Side-chain changes in a minibinder against a plant sulfhydryl oxidase

Target, a sulfhydryl oxidase from a flowering plant (Magnoliopsida): MSENPLEAILKATESLSRCVQTHLSRLFPAPQDHHHHRSSPPLLFVSSKPSALPQSTDATSPMKEKSAIPLTKEELGRATWTLLHTIAAQFPDHPTRQQKRDVKELMVILSRLYPCKECADHFKEILKANPVQAGSQAEFSQWLCHVHNVVNRSLGKLTFPCNRVNARWGKLDCKDRACDLQGTTGFNNQP

Starting binder, 64 residues: MKKISKIQLIVIIILGTIINIILDNYAEYYLDKKIEKGFDPDNRDEFSPEEKFLYPFYLRLDER

Modelled complex:
Amino acid sequence: MSENPLEAILKATESLSRCVQTHLSRLFPAPQDHHHHRSSPPLLFVSSKPSALPQSTDATSPMKEKSAIPLTKEELGRATWTLLHTIAAQFPDHPTRQQKRDVKELMVILSRLYPCKECADHFKEILKANPVQAGSQAEFSQWLCHVHNVVNRSLGKLTFPCNRVNARWGKLDCKDRACDLQGTTGFNNQP
Amino acid sequence: MKKISKIQLIVIIILGTIINIILDNYAEYYLDKKIEKGFDPDNRDEFSPEEKFLYPFYLRLDER
């Protein structure tokens, strides 16, 4: 027997609350949330900050061959999403045709070169089902968030609400938007 | 359940609606702040109890 009237009441209240908030948002639009006054965390080589440990790098240490610590798949994935979402945050509002082609090609090349064969093959299938949308910064950022959710869903991870993408993913910390990719302007935005 | 009047049902729906609106807005505020401080929504295993409780309401913000 289904959970009958209590479950129906709970669903009704959830549906009604969404309806109310949708209408309020249309009547009283929030100020445009272009980017959270917060830039992304500093990604520059500030991490080269000397550790508190002195440099005892003399060769007498019986150290491992100084090989780098292997990167986990999870660390690579996180870095990849950070890069892609930063590219999207700095994509122009009015991209040139070449810029639209470039991001589409970037996604295709990523699907061929990503250093996890299963991940790469899966991303290819996602791109077939979800063609890249790069007509504007907002469109590309939303497309990327949607694809991120498709990937997370396939991995058993939680999804993210894409209307909050700007709260999560910021631009690179650059003065006066110096790192933004320049799109078309004025008389130069011909087809 | 036999004693639920039409008026009681309406009041329950109104109160439930208000509670859901409050939870949605609080989840938005709270989790946006956590994300600014480095919370990773992609890693469910590291969620605190508060984050686990609020995240479903945060997810449905797409429905607004």
């Amino acid at each position: 027997m289904s959970e009958n009237p209590l479950e129906a009441i709970l669903k009704a209240t959830e549906s009604l609350s969404r309806c109310v908030q949708t209408h309020l948002s249309r009547l009283f639009p929030a100020p445009q949330d272009h980017h959270h006054h917060r830039s992304s965390p500093p990604l520059l080589f500030v991490s080269s900050k000397p550790s508190a440990l002195p440099q005892s790098t003399d060769a007498t240490s019986p150290m491992k061959e100084k090989s780098a610590i292997p990167l986990t798949k999870e660390e690579l994935g996180r870095a990849t999403w950070t890069l892609l979402h930063t590219i999207a945050a700095q994509f122009p509002d009015h991209p040139t045709r070449q810029q639209k082609r470039d991001v589409k090609e970037l996604m295709v090349i990523l699907s061929r070169l990503y250093p996890c064969k299963e991940c790469a093959d899966h991303f290819k299938e996602i791109l077939k089902a979800n063609p890249v949308q790069a007509g504007s910064q907002a469109e590309f950022s939303q497309w990327l968030c949607h694809v991120h959710n498709v990937v997370n869903r396939s991995l058993g991870k939680l999804t993210f609400p894409c209307n909050r993408v700007n709260a999560r993913w910021g631009k690179l910390d650059c003065k006066d938007r110096a790192c933004d990719l320049q799109g078309t302007t004025g008389f130069n935005n011909q087809p | 359940m036999k004693k639920i009047s039409k008026i009681q049902l309406i009041v329950i729906i109104i109160l439930g609606t208000i509670i859901n609106i409050i939870l949605d807005n609080y989840a938005e505020y709270y989790l946006d702040k956590k994300i600014e401080k480095g919370f990773d929504p992609d890693n469910r295993d590291e969620f605190s109890p508060e984050e686990k409780f609020l995240y479903p309401f945060y997810l449905r913000l797409d429905e607004r």

The site has two parts. One is a target helix bearing E14, L16, S17, R18, V20 and Q21. The other is a target loop from G156 to R164, with R78, H148, N152 and R168 nearby. The binder meets them with two helices and a connecting loop. All structures and binding outcomes here are computed, not measured.

Mutant 1 combines N20→H in the binder's first helix with R44→K in its loop. On this prediction, binding would be far weaker. N20 originally grazes the target helix, while R44 hydrogen-bonds to the backbone of target G156 and rests against L158. The mutant has no reliable pose, so its contacts are unknown and neither change can be singled out.

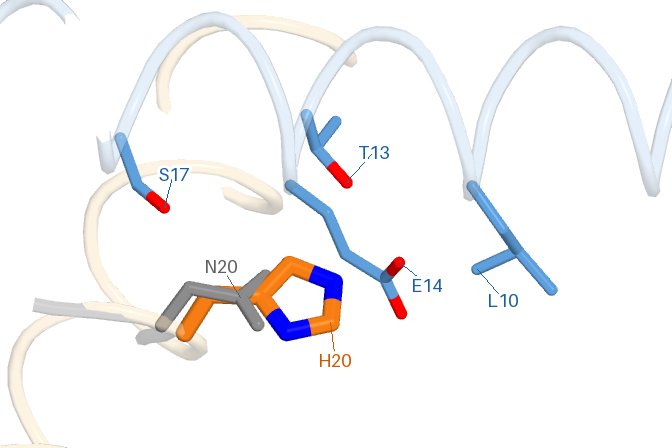
N20→H overlaid on the earlier pose near target T13, E14 and S17, with the old side chain gray, the new one orange and target residues blue. Here and below, any dashes link polar atoms that lie close in one sampled model; a bond that most other predictions lack is treated as absent in the text.

Mutant 2 makes L9→I in the first helix and E63→I in the second. The calculations indicate that the pair disfavors complex formation. Binder L9 lies against target I9, and E63 against target R18. No dependable pose emerges, but removing an acid beside an arginine is a plausible cost.

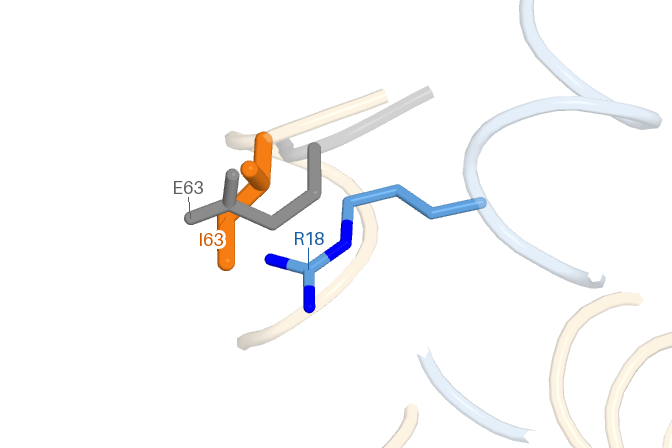
E63→I beside target R18.

Mutant 3 carries D42→F and R44→Q, both in the loop. Predicted binding worsens sharply. D42 hydrogen-bonds to target H148 and N152 and forms a salt bridge with R168. Phenylalanine can do none of this, which may explain why the mutant finds no clear placement, although the arginine at 44 is lost too.

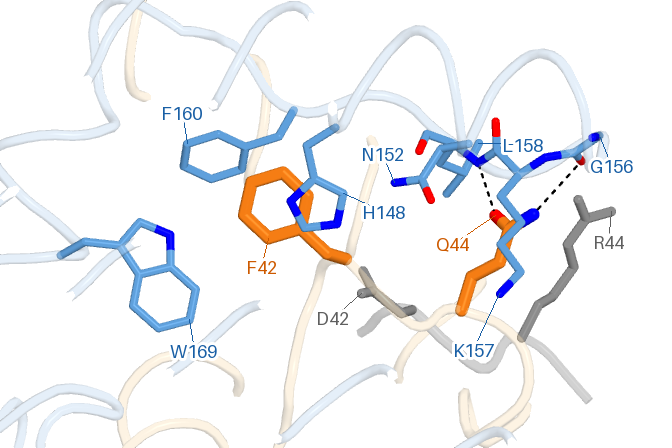
D42→F and R44→Q among target H148, N152, G156 and L158.

Mutant 4 has F47→V in the loop and L59→V in the second helix. Relative to the best design so far, it is modelled as a much poorer binder. F47 covers target L158, and L59 touches target F160. The new pose is uncertain, but two short valines may leave these hydrophobic residues poorly covered.

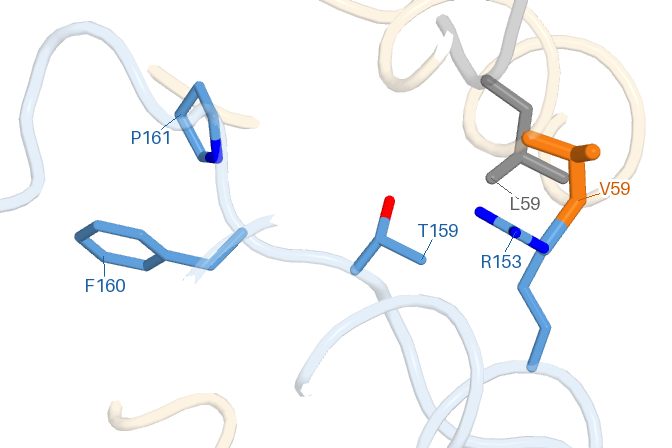
L59→V near target T159, F160 and P161.

Mutant 5 pairs T17→V in the first helix with D42→N. Its predicted binding is far inferior to that of the starting design. T17 sits against target L16 and S17. Both replacements roughly preserve shape, yet no reliable pose results. Valine lacks the hydroxyl and asparagine lacks the charge that pairs with target R168, so either loss could matter.

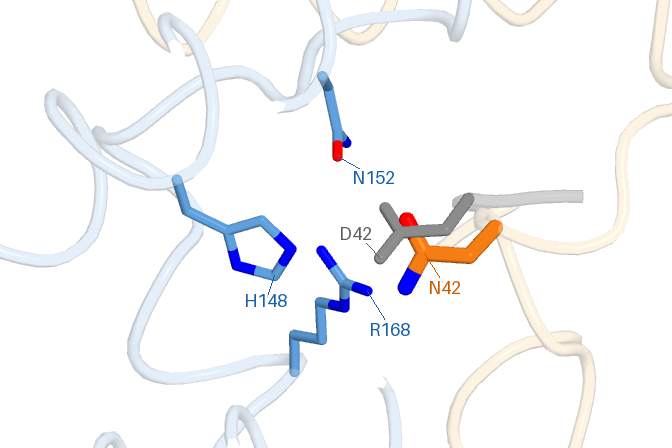
D42→N overlaid on the earlier pose beside target H148, N152 and R168.

Mutant 6 introduces R44→S in the loop and R60→Y in the second helix. All told, it is expected to bind more weakly. Its placement is unresolved. Serine is probably too short to reach target G156 and L158 as R44 does, and tyrosine cannot reproduce the salt bridge from R60 to target E14.

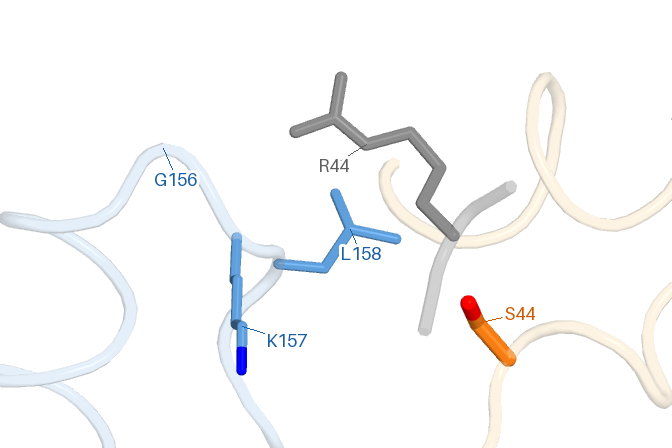
R44→S overlaid on the earlier pose beside target G156, K157 and L158.

Mutant 7 makes L31→I in the first helix and S48→T in the loop. On this prediction, binding would be stronger, and this becomes the best design so far. Neither position keeps steady contact with the target before or after, so contacts do not explain the gain. An effect on the binder's own shape is possible. Both changes carry forward.

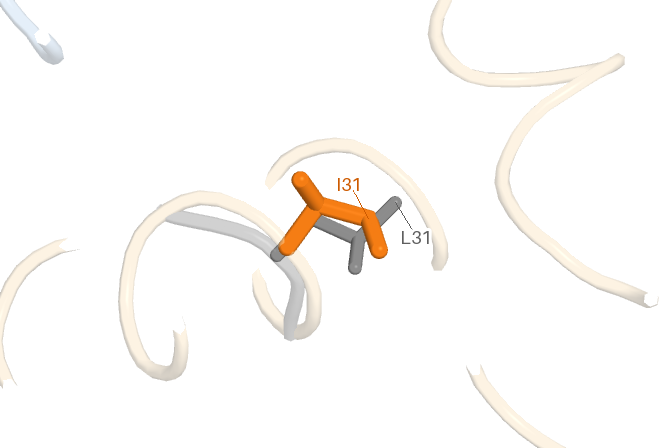
L31→I, with no target residue close enough to be drawn.

Mutant 8 adds D32→L in the first helix and Y55→F in the second. The calculations indicate that these strongly disfavor the complex. D32 forms a salt bridge with target R164, while Y55 leans on target L158 and hydrogen-bonds to the T159 backbone. The mutant cannot be placed with confidence. Each change removes a polar group used at the interface, a likely source of the loss.

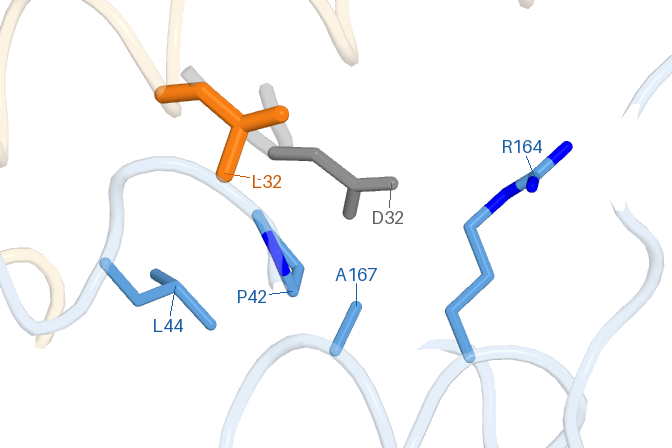
D32→L near target L44, R164 and A167.

Mutant 9 places L59→E and D62→R in the second helix. Predicted binding is much worse. L59 contacts target F160, and D62 lies against target P161. No trustworthy pose remains. A charge may be poorly tolerated beside F160, or the new arginine may be repelled by target R164.

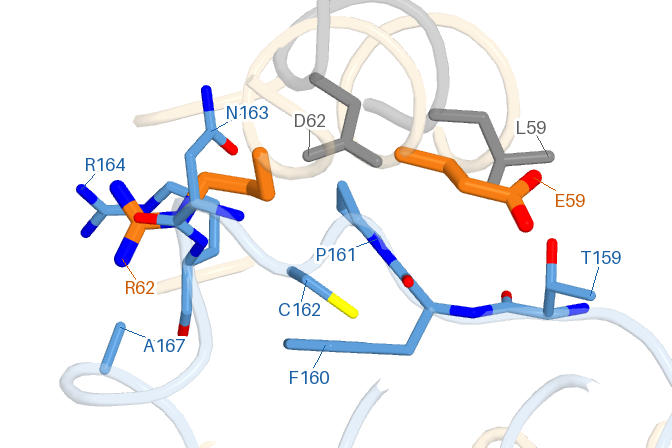
L59→E and D62→R overlaid on the earlier pose along target T159 to R164.

Mutant 10 carries E36→I and K37→W at the end of the first helix. It is modelled as a far poorer binder than the best design so far. E36 only brushes target R38, and K37 has no lasting contact. The mutant lacks a clear pose, and such sparse original contacts do not account for so large a drop.

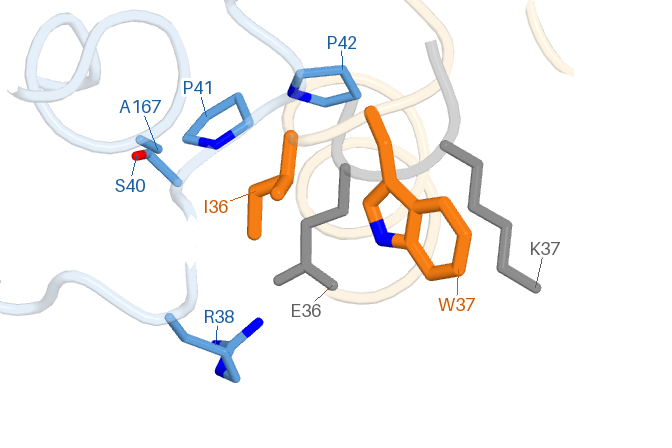
E36→I and K37→W overlaid on the earlier pose near target R38, S40 and A167.

Mutant 11 combines N20→H with Y58→W in the second helix. Its expected binding is markedly inferior to that of the best design so far. In that design N20 touches target E14, and Y58 nestles against target F160, P161 and R164. The mutant's pose is undetermined, though larger rings could crowd either spot. Histidine at 20 has now appeared in two weaker mutants, but never alone.

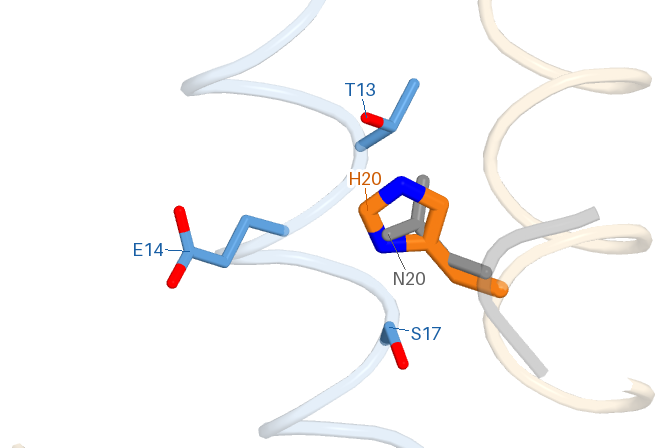
N20→H near target T13, E14 and S17.

Mutant 12 joins R44→K with L59→Q. Overall, it is predicted to bind more strongly and becomes the best design so far. In the preceding best, R44 only rests on target L158, whereas K44 also hydrogen-bonds to the G156 backbone. Q59 trades leucine's contact with target F160 for hydrogen bonds to T159, including its backbone. Elsewhere, a hydrogen bond from binder N25 to target Q21 disappears.

The new bonds plausibly drive the gain. Glutamine can donate hydrogen bonds through its amide, which the leucine, valine and glutamate seen at 59 cannot. Lysine's presence here also casts more suspicion on N20→H in mutant 1. Both changes are kept.

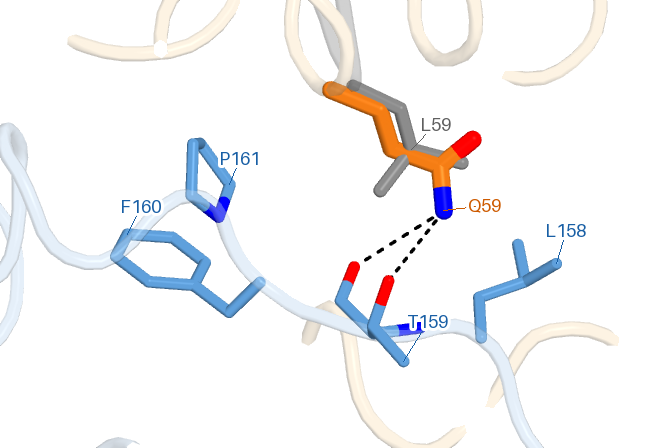
L59→Q beside target L158, T159, F160 and P161.

Mutant 13 makes E36→D and the reversal K44→R. On this prediction, binding would be much weaker. E36 has no steady contact in the best design so far, and D36 only skims target A167. R44 stays against target L158 but loses the bond to G156. Lysine may present its charge better to that backbone, although arginine makes the bond in the starting design and E36→D could share the cost.

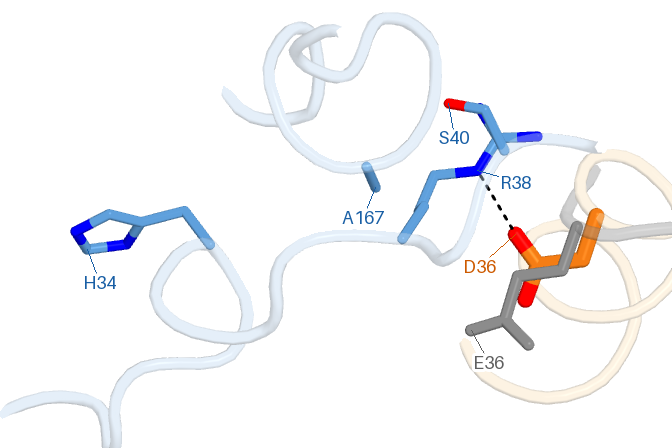
E36→D near target H34, R38, S40 and A167.

Mutant 14 has D42→E and Y55→M. The calculations indicate that it is less favorable to complex formation. E42 retains the bonds to target H148, N152 and R168, packs closer to R168 and adds a salt bridge with K157. M55, however, loses the bond to the target T159 backbone and has little contact with L158. The hydrogen bonds from binder K44 to G156 and from Q59 to T159 itself also vanish. Loss of the tyrosine seems the likelier cause, consistent with mutant 8, but the longer glutamate could also shift the loop.

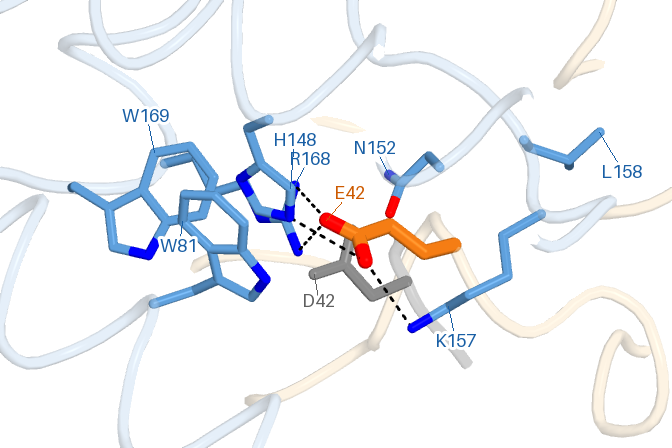
D42→E among target H148, N152, K157 and R168.

Mutant 15 pairs D24→I in the first helix with D62→E in the second. Predicted binding improves, and both changes are retained. I24 gives up aspartate's hydrogen bond to target Q21 and only grazes that residue. E62 rests on target P161 as D62 does, keeping the negative charge that D62→R reverses. Binder R60 also loses its salt bridge with target E14. These contacts offer no clear reason for the gain.

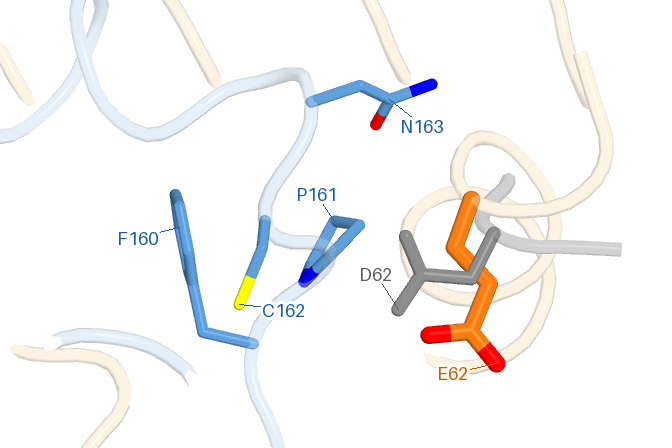
D62→E beside target F160, P161, C162 and N163.

The best design overall is mutant 15, which carries D24→I, L31→I, R44→K, S48→T, L59→Q and D62→E. It has a confidently modelled interface and is predicted to bind far better than the starting design.

Final binder: MKKISKIQLIVIIILGTIINIILINYAEYYIDKKIEKGFDPDNKDEFTPEEKFLYPFYQRLEER

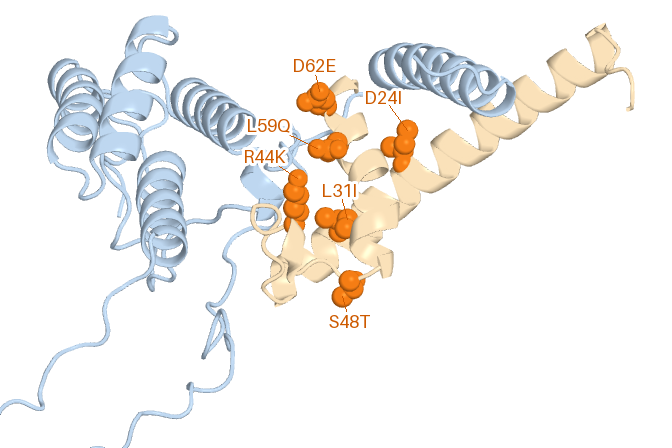
The final complex, with the target pale blue, the binder pale orange and side chains that differ from the start as orange spheres.

The predictions favor a binder that grips the target loop from G156 to R164 and supplies acids to the surrounding arginines. Binder E28 and D32 pair with target R164, D40 with R78 and R168, and E63 with R18. Binder D42 links target H148, N152 and R168. Binder F47 and Y55 cover target L158 with aromatic rings, while I35, P41 and Y58 pack around target F160. Hydrogen bonds to the target loop come from lysine at binder position 44, tyrosine at 55 and glutamine at 59. Binder T17, I21 and R60 hold the target helix.

The predictions argue against removing the acid at binder positions 32, 42 or 63, replacing tyrosine at 55, shortening 44 or 47, enlarging 20 or 58, and placing a positive charge at 62. Because every mutant carries two changes, each of these preferences remains an inference.